# Shaping a nanobody to a helix-turn-helix protein from Bacteroidota

A surface that mixes hydrocarbon with charge poses a chemical problem: a binder must cover the nonpolar side chains without stranding the polar groups beside them. The target here, a helix-turn-helix domain-containing protein from Bacteroidota, has such a surface, with leucine, isoleucine and methionine close to acidic and basic residues. All structures and outcomes below are model predictions, and none has been measured.

Target sequence: MNVELITRDDLEKFKKELFEEIRKHHPHPRRQEHEPRAWLKSFEVRKLLGISAGTLQNLRVNGTLPFKKIGGLMYYKYEDIQKLMEGGDDGE

Starting nanobody: QVQLQESGGGLVQPGGSLRLSCAASGLTSTHYVYSWYRQAPGKERELVATTFTAVPIIQYADSVKGRFTISRDNAKNTVSLQMNSLKPEDTAVYYCNLKFFEGSRLQDYWGQGTQVTVSS

Computed backbone of the complex, before any changes:
């Protein structure tokens, strides 16, 4: 009996890739729900917000969207993306 | 239930204009991100334009800047795309996209698309 261990990161990657494929091939109105995550990469944020890499950079530089840089990569909190989309203040 | 209805597509000669419209109904939030995407045969879907209701962000793809204008009417929950100086490369199915949060969950809705064909 073989048991394969799936890490949380493996599951998150698989889910992200599946949602991305569905979005590419979704030709008519469908409701999609995305699992809340603590952190998103730049690619995920650009897809989620419908913006270019240049626009995302401007949001980082002007302080509109908080981020954390780790190893040359940019990570964004899911909650901060929500605040941006809803026009939330800095506190909440 | 959220529904999106696109209209305004059609056949037009190069250099012509079209205005796409997307009417949203069943909305439960006050803030949304409206986008237009397009997909040509055999190609990946690409962003055309995005507008936010909560912040003054408007984004255009480089290939359409200066030719396309996104606008919205919050009272009617309608987003429009004015397409001027159309080129054969603009031929695609254009999709309306709406994103918003319901609680902590992101909702992502798509219209069925409207065909735009630019041909001489």
């Amino acid at each position: 009996m073989n048991v394969e261990l799936i890490t949380r990161d493996d599951l998150e990657k698989f889910k992200k890739e599946l949602f991305e494929e569905i979005r590419k091939h979704h030709p008519h109105p469908r409701r999609q729900e995305h699992e809340p995550r603590a952190w998103l990469k730049s690619f995920e944020v650009r897809k989620l917000l419908g913006i270019s890499a240049g626009t995302l950079q401007n949001l980082r530089v002007n302080g509109t969207l908080p981020f954390k840089k780790i190893g040359g990569l940019m990570y964004y909190k899911y909650e901060d993306i929500q605040k941006l989309m809803e026009g939330g203040d800095d506190g909440e | 239930q959220v529904q999106l209805q696109e209209s305004g597509g059609g056949l037009v000669q190069p250099g012509g204009s079209l205005r796409l419209s997307c009417a949203a109904s069943g909305l439960t939030s006050t803030h949304y991100v409206y986008s237009w995407y397009r997909q040509a045969p055999g190609k990946e879907r690409e962003l055309v334009a995005t507008t936010f209701t909560a912040v003054p962000i408007i984004q255009y793809a480089d290939s359409v800047k200066g030719r396309f204008t996104i606008s919205r009417d919050n009272a009617k929950n309608t987003v429009s795309l004015q397409m001027n100086s159309l080129k054969p490369e603009d031929t695609a199915v254009y999709y309306c996209n709406l994103k918003f949060f319901e609680g902590s969950r992101l909702q992502d809705y798509w219209g069925q698309g409207t065909q735009v064909t630019v041909s001489s």

Residues are numbered sequentially along each chain, without an antibody numbering scheme. The nanobody meets the target mainly through its three binding loops, CDR1, CDR2 and CDR3. Every substitution is in the nanobody, and target residues are identified as such. Each design is made from, and compared with, the working design, meaning the best so far.

Design 1. F52L/F101R/D108I alters CDR2 and CDR3. F52 rests on target L49 and I51, F101 covers target Y78, Q82 and M85, and D108 hydrogen-bonds to target H34. Predicted affinity is far lower than for the starting nanobody, and no reliable pose emerges. Removing both rings probably costs nonpolar contact, though the three effects cannot be separated.

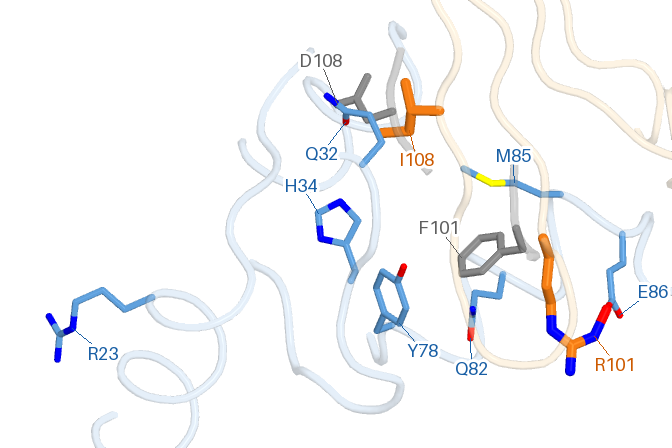
F101R and D108I near target H34, Y78, Q82 and M85, with old side chains in gray, new ones in orange and target residues in blue. Dashes in these pictures mark polar contacts in a single prediction; the text goes by what most predictions agree on, which may be fewer bonds.

Design 2. H31D/F101T/S104M again replaces F101, along with CDR1's H31, which touches target E86, and CDR3's S104, whose backbone bonds to target Y78. The variant scores far below the working design and cannot be placed with confidence. Aspartate may repel target E86, and threonine may be too small to replace a ring.

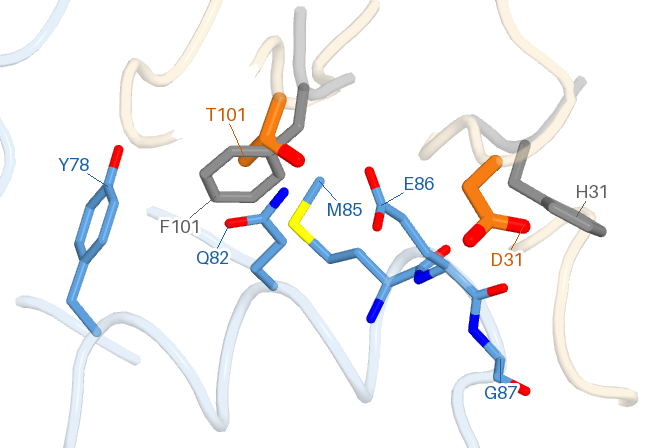
F101T and H31D, laid onto the earlier pose, near target Y78, Q82, M85 and E86.

Design 3. K99R/F101Y/S104D falls entirely in CDR3, where K99 leans on target L48 and both F101 and S104 meet target Y78. The combination is predicted to impair binding severely, leaving the pose uncertain. Even these conservative changes at 99 and 101 may fit poorly, or the new acid may clash with an already acidic surface.

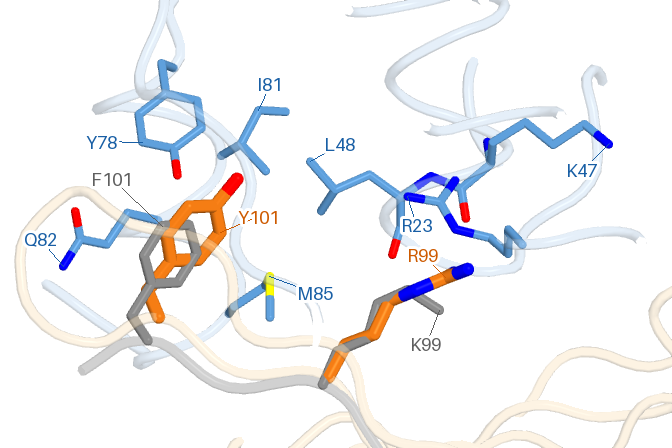
F101Y and K99R, laid onto the earlier pose, near target L48, Y78, Q82 and M85.

Design 4. Q59E turns a CDR2 amide into a carboxylate. Q59 lies against target I51 and S52, hydrogen-bonding to the S52 backbone and to the S52 and T55 side chains. The substitution is predicted to improve binding and enters the working design. Glutamate keeps all these contacts, and its charge may make it a stronger acceptor. Elsewhere, Y109 gains a hydrogen bond to target R31 and framework W110 pairs backbones with target R30, distant changes that the local contacts do not explain.

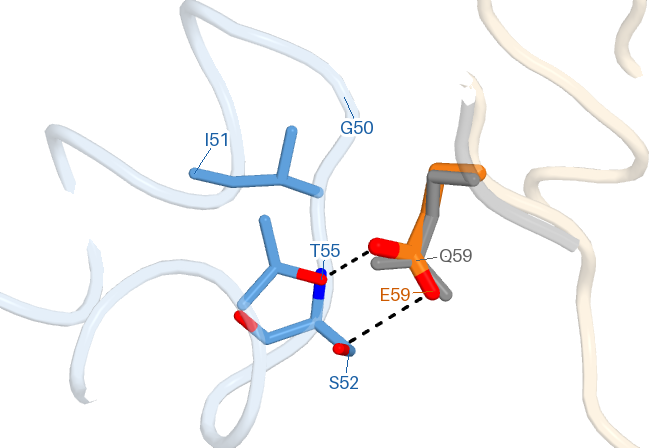
Q59E beside target I51, S52 and T55.

Design 5. D108F replaces a CDR3 aspartate that now touches target Q32, pairs with its backbone and hydrogen-bonds to target H34. Predicted affinity is about the same, and the substitution is not kept. The ring gives up the H34 bond but reaches target L48, while E102 gains a salt bridge to target R31 and W110 a hydrogen bond to target Q32. Gains and losses appear to cancel, with the backbone pairing intact.

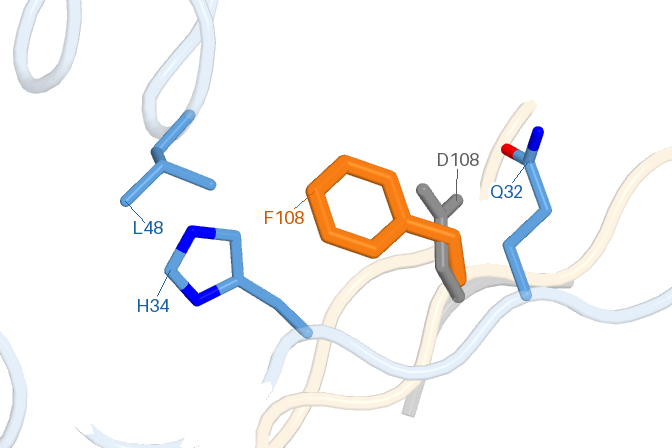
D108F beside target Q32, H34 and L48.

Design 6. I57F puts an aromatic ring where a branched CDR2 side chain meets target L59. It scores below the working design. The ring settles against target T55 instead, T50 loses its packing against target G50, and E59 loses its bond to the target S52 backbone. The larger side chain seems to unseat its neighbors.

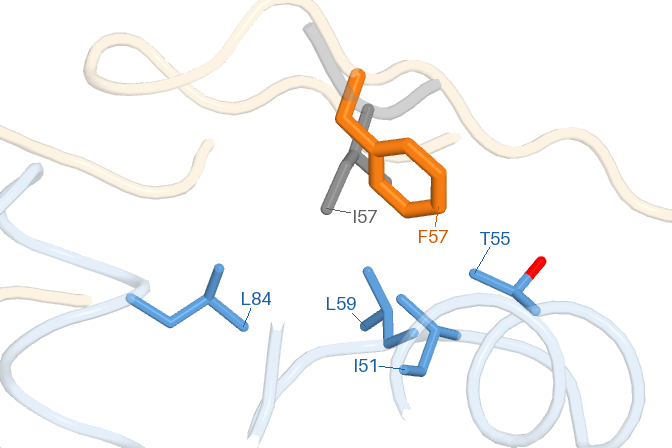
I57F among target I51, T55, L59 and L84.

Design 7. E59L exchanges the glutamate bonded to target S52 and T55 for a hydrocarbon of similar size. Predicted affinity is much lower, with no dependable pose. Leucine cannot form the side-chain hydrogen bonds that glutamine and glutamate both make, which suggests that nonpolar contact with target I51 is not enough here.

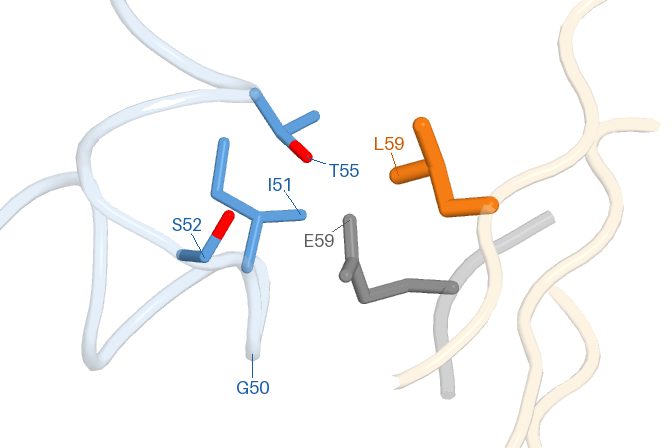
E59L near target I51, S52 and T55.

Design 8. R105Y/D108E changes a CDR3 arginine that forms salt bridges with target E33 and E35, and lengthens the acid bonded to target Q32 and H34. The pair scores above the working design, and both substitutions are carried forward. Y105 spreads over target E33, E35 and P36, and E108 keeps the backbone pairing and the H34 bond. S104 also reaches target P36, though the L106 backbone loses a bond to target Y78. A broad ring may be worth more than exposed salt bridges, but neither substitution is tested alone.

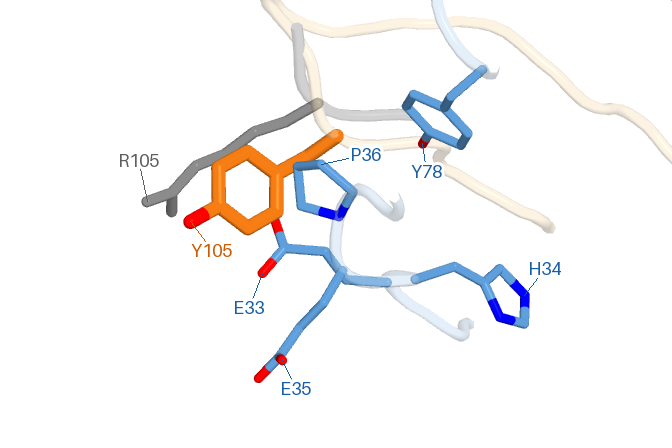
R105Y beside target E33, E35 and P36.

Design 9. K99T/S104G/L106F reshapes CDR3. K99 touches target L48, and S104 meets target P36 and Y78. L106 nestles among target H34, L48 and M85 while pairing with the H34 backbone. A large drop in affinity is predicted, and no convincing pose is found. Threonine may fall short of target L48, glycine may loosen the loop, or the ring may crowd it.

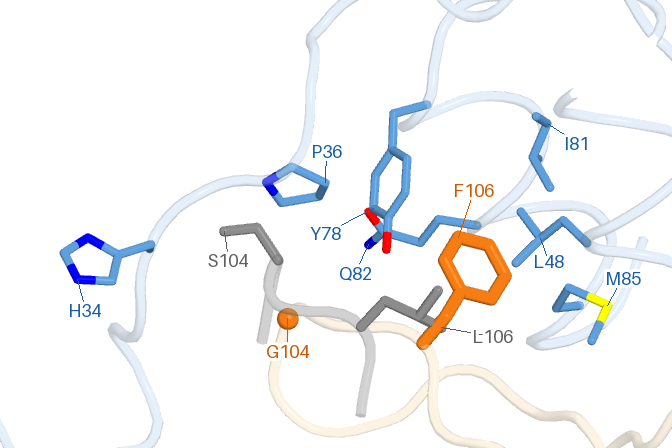
L106F and S104G near target H34, P36, L48, Y78 and M85.

Design 10. L106P changes only that leucine, with its side chain against target H34, L48 and M85 and its backbone bonded to target H34. Proline is predicted to impair binding greatly. It merely grazes target L48 and Y78, and the backbone pairing disappears. S104 also leaves target P36, and Q107 loses hydrogen bonds to target R31 and E33. Proline has no amide hydrogen and restricts the backbone, so it probably disrupts this whole stretch.

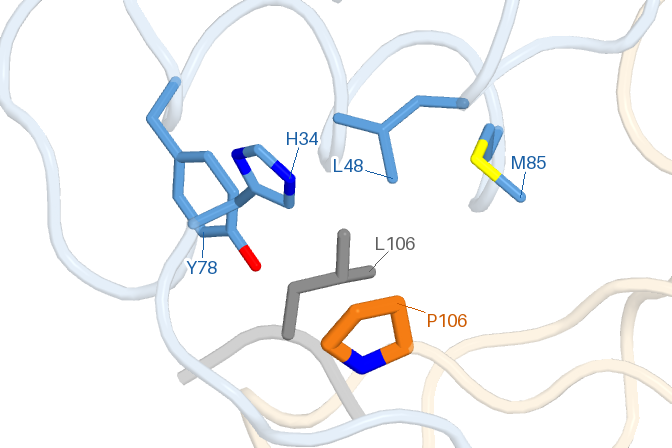
L106P near target H34, L48, Y78 and M85.

Design 11. Y109R replaces the CDR3 tyrosine that lies against target R31 and hydrogen-bonds to it. Predicted affinity is lower. The arginine finds no lasting partner, and the loop loses contacts from S104 to target P36, from Y105 to target E33 and from L106 to the target H34 backbone. Repulsion between the two arginines is a plausible cause.

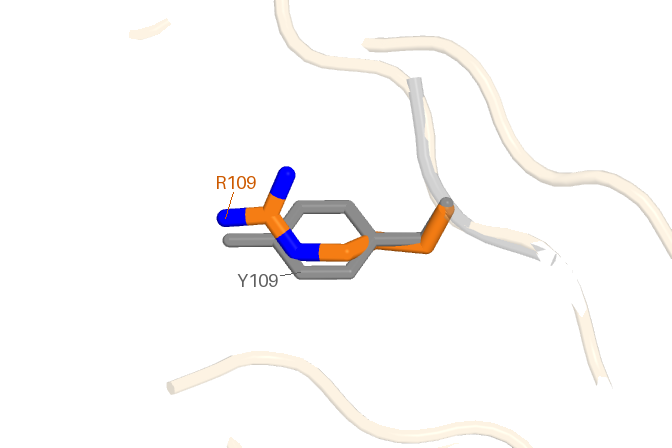
Y109R, with the old binder laid onto the new pose and no target residue close enough to be drawn.

Design 12. F100D/L106F replaces a CDR3 ring that only brushes target M85 and enlarges the leucine that meets target H34, L48 and M85. This design scores far below the working design. D100 makes no stable contact, and F106 keeps its backbone pairing but trades target M85 for Y78. F52 and A54 now touch target M85, F101 shifts from target Q82 to L48, and K99 and A54 lose target L48 and E86, respectively. Either extra bulk at 106 or loss of a ring that supports the loop could drive this rearrangement.

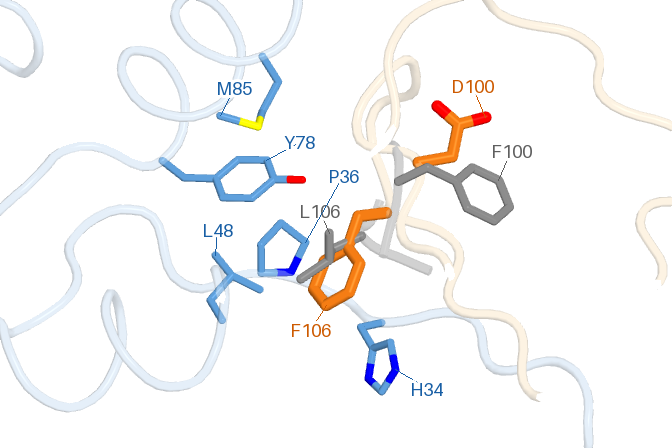
L106F and F100D near target H34, L48, Y78 and M85.

Design 13. F52W/Y105L enlarges the ring on target L49 and I51 and removes the ring on target E33, E35 and P36. Together they are predicted to impair binding. W52 extends to target L84 and M85, and L106 regains its bond to target Y78, but L105 misses target E35 and S104 loses target P36. The added contacts apparently do not repay the losses, although tryptophan could itself be a poor fit.

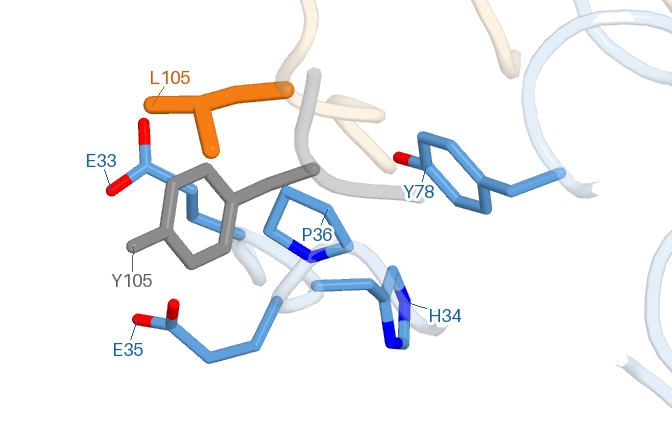
Y105L beside target E33, E35 and P36.

Design 14. I57Q/Y109R makes the contact with target L59 polar and again replaces the tyrosine on target R31. Predicted affinity is far lower, and the model settles on no clear pose. The drop exceeds that of Y109R alone, suggesting that an amide is a poor partner for the target's leucine.

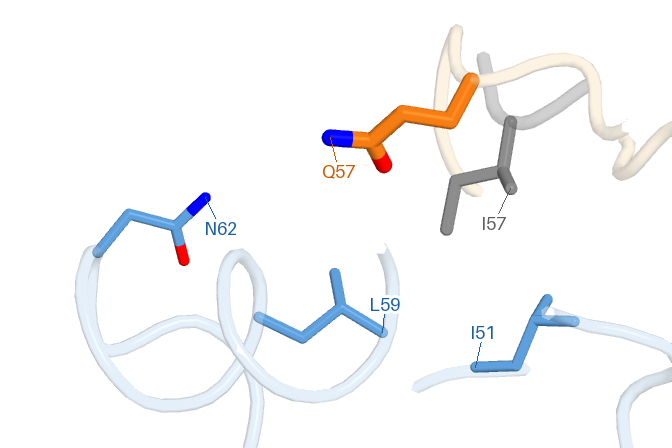
I57Q near target I51, L59 and N62.

Design 15. A54I/E59H changes two CDR2 residues, the alanine touching target E86 and the glutamate bonded to target S52 and T55. The result scores far below the working design. H59 still touches target I51 and S52 but forms none of the hydrogen bonds, and I54 meets target G87 instead of E86. F52 moves from target I51 to M85, and I57 picks up target L84. The missing bonds are a likely cause, as in design 7, though bulk at 54 may contribute.

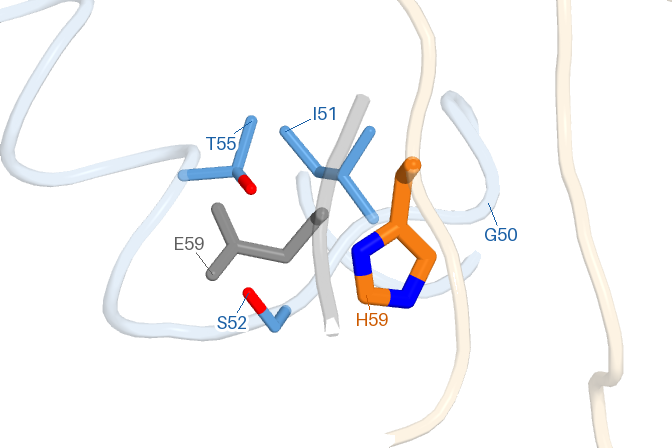
E59H beside target I51, S52 and T55.

Design 16. I57Y/K99Q replaces the residues that rest on target L59 and L48, respectively. The pair is predicted to impair binding severely and yields no trustworthy pose. Tyrosine may share the poor fit of phenylalanine at 57, while glutamine lacks both the reach and the charge of lysine.

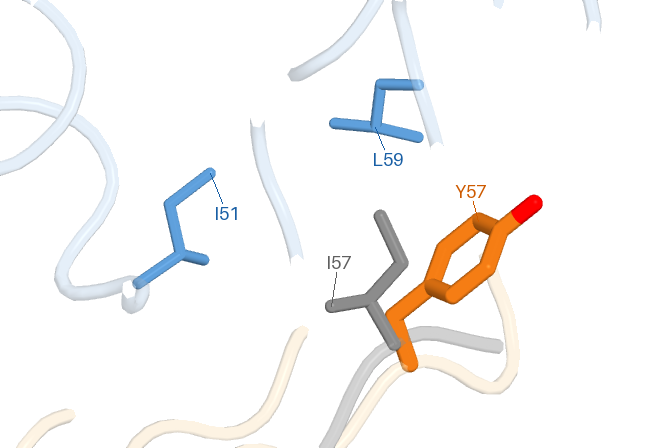
I57Y, laid onto the earlier pose, near target I51 and L59.

Design 17. T50Q/L106F/Q107L spans CDR2 and CDR3. T50 bonds to the target G50 backbone, L106 meets target H34, L48 and M85, and Q107 hydrogen-bonds to target R31 and E33. Predicted affinity is lower. Q50 adds a bond to the target L49 backbone, and F106 keeps the leucine's contacts while adding a backbone bond to target Y78. However, L107 forfeits its hydrogen bonds, F52 loses target L49 and K99 loses target L48. These losses may outweigh the gains. Both other designs containing L106F also lose, but it is never isolated.

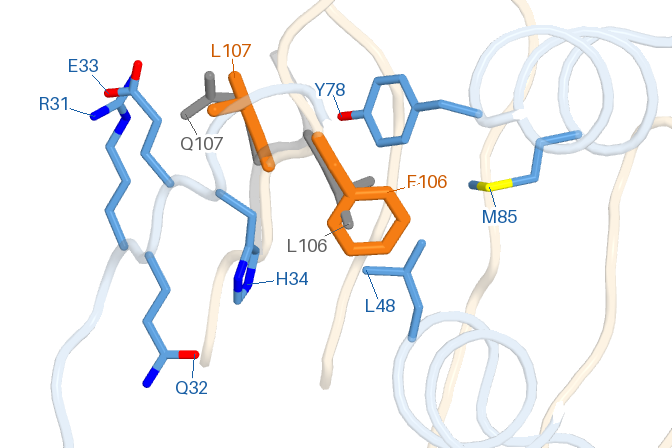
L106F and Q107L near target R31, E33, H34, L48 and M85.

Design 18. H31K/V55R/S104R places a basic residue in each loop. H31 touches target E86, V55 touches target L84, and S104 meets target P36 and Y78. The combination is predicted to improve binding and becomes the working design. K31 bonds to the target E86 backbone, and R55 bonds to the backbone of target K83 and L84 while lying against L84 and G87. R104 keeps the serine's contacts and adds a salt bridge to target E79, and F52 gains target M85. Long cationic side chains probably suit these acids and the carbonyls at the helix end, though the credit cannot be divided.

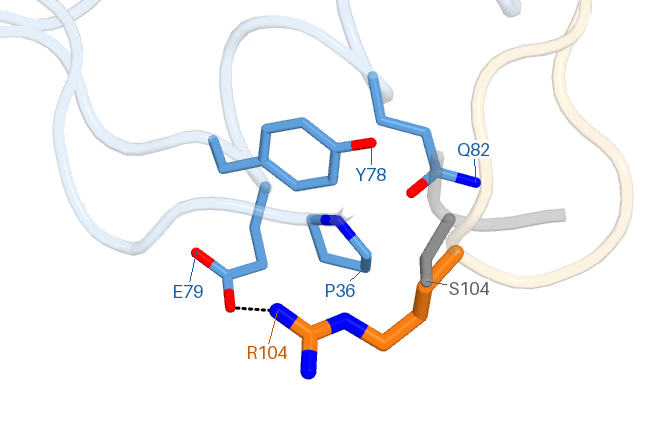
S104R beside target P36, Y78, E79 and Q82.

Design 19. R55S/Y105L/Y109R replaces the arginine bonded to target K83 and L84, the tyrosine over target E33, E35 and P36, and the tyrosine on target R31. It scores below the working design. S55 and R109 hold no steady contact, and L105 retains only target P36. I57 gains target L84 and F101 gains target E86, but L106 loses its backbone pairing and Q107 its hydrogen bonds. The loosening of CDR3 resembles design 11, so Y109R probably contributes.

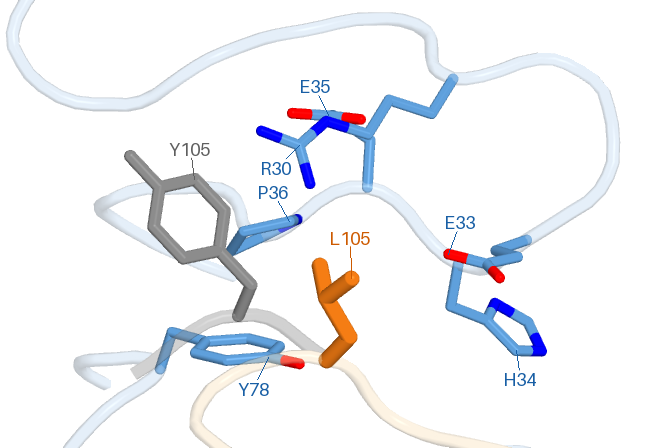
Y105L near target E33, E35 and P36.

The best overall is design 18, which carries H31K/V55R/Q59E/S104R/R105Y/D108E. It scores far above the starting nanobody, although its predicted interface is only moderately confident.

Final nanobody: QVQLQESGGGLVQPGGSLRLSCAASGLTSTKYVYSWYRQAPGKERELVATTFTARPIIEYADSVKGRFTISRDNAKNTVSLQMNSLKPEDTAVYYCNLKFFEGRYLQEYWGQGTQVTVSS

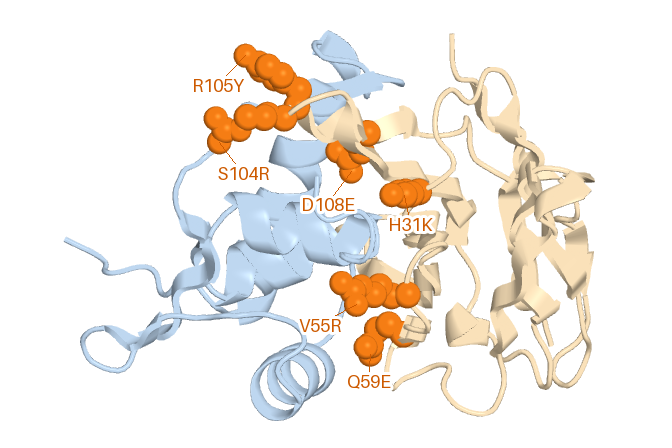
The final complex, with the target in pale blue, the nanobody in pale orange and side chains that differ from the start as orange spheres.

The predictions favor a binder with a closely fitted nonpolar center and polar anchors around it. Nanobody F52, I57, F101 and L106 cover target L49, I51, L59, Y78, M85 and L48, with K99 also resting on L48. No design that changes these positions scores higher, though only 57 and 106 are tested singly. Position 59 does best with a carboxylate that can hydrogen-bond to target S52 and T55.

Along target R30 to P36, the predictions favor backbone pairing through nanobody positions 106, 108 and 110, tyrosines at 105 and 109, and a polar residue at 107. Position 108 is more tolerant, accepting an acid or a ring. Near target E79 and the helix end from K83 to E86, long basic side chains at 31, 55 and 104 are favored as a group. The changes to avoid are proline at 106, an aromatic ring at 57, arginine at 109 opposite target R31, and any side chain at 59 that gives up the hydrogen bonds.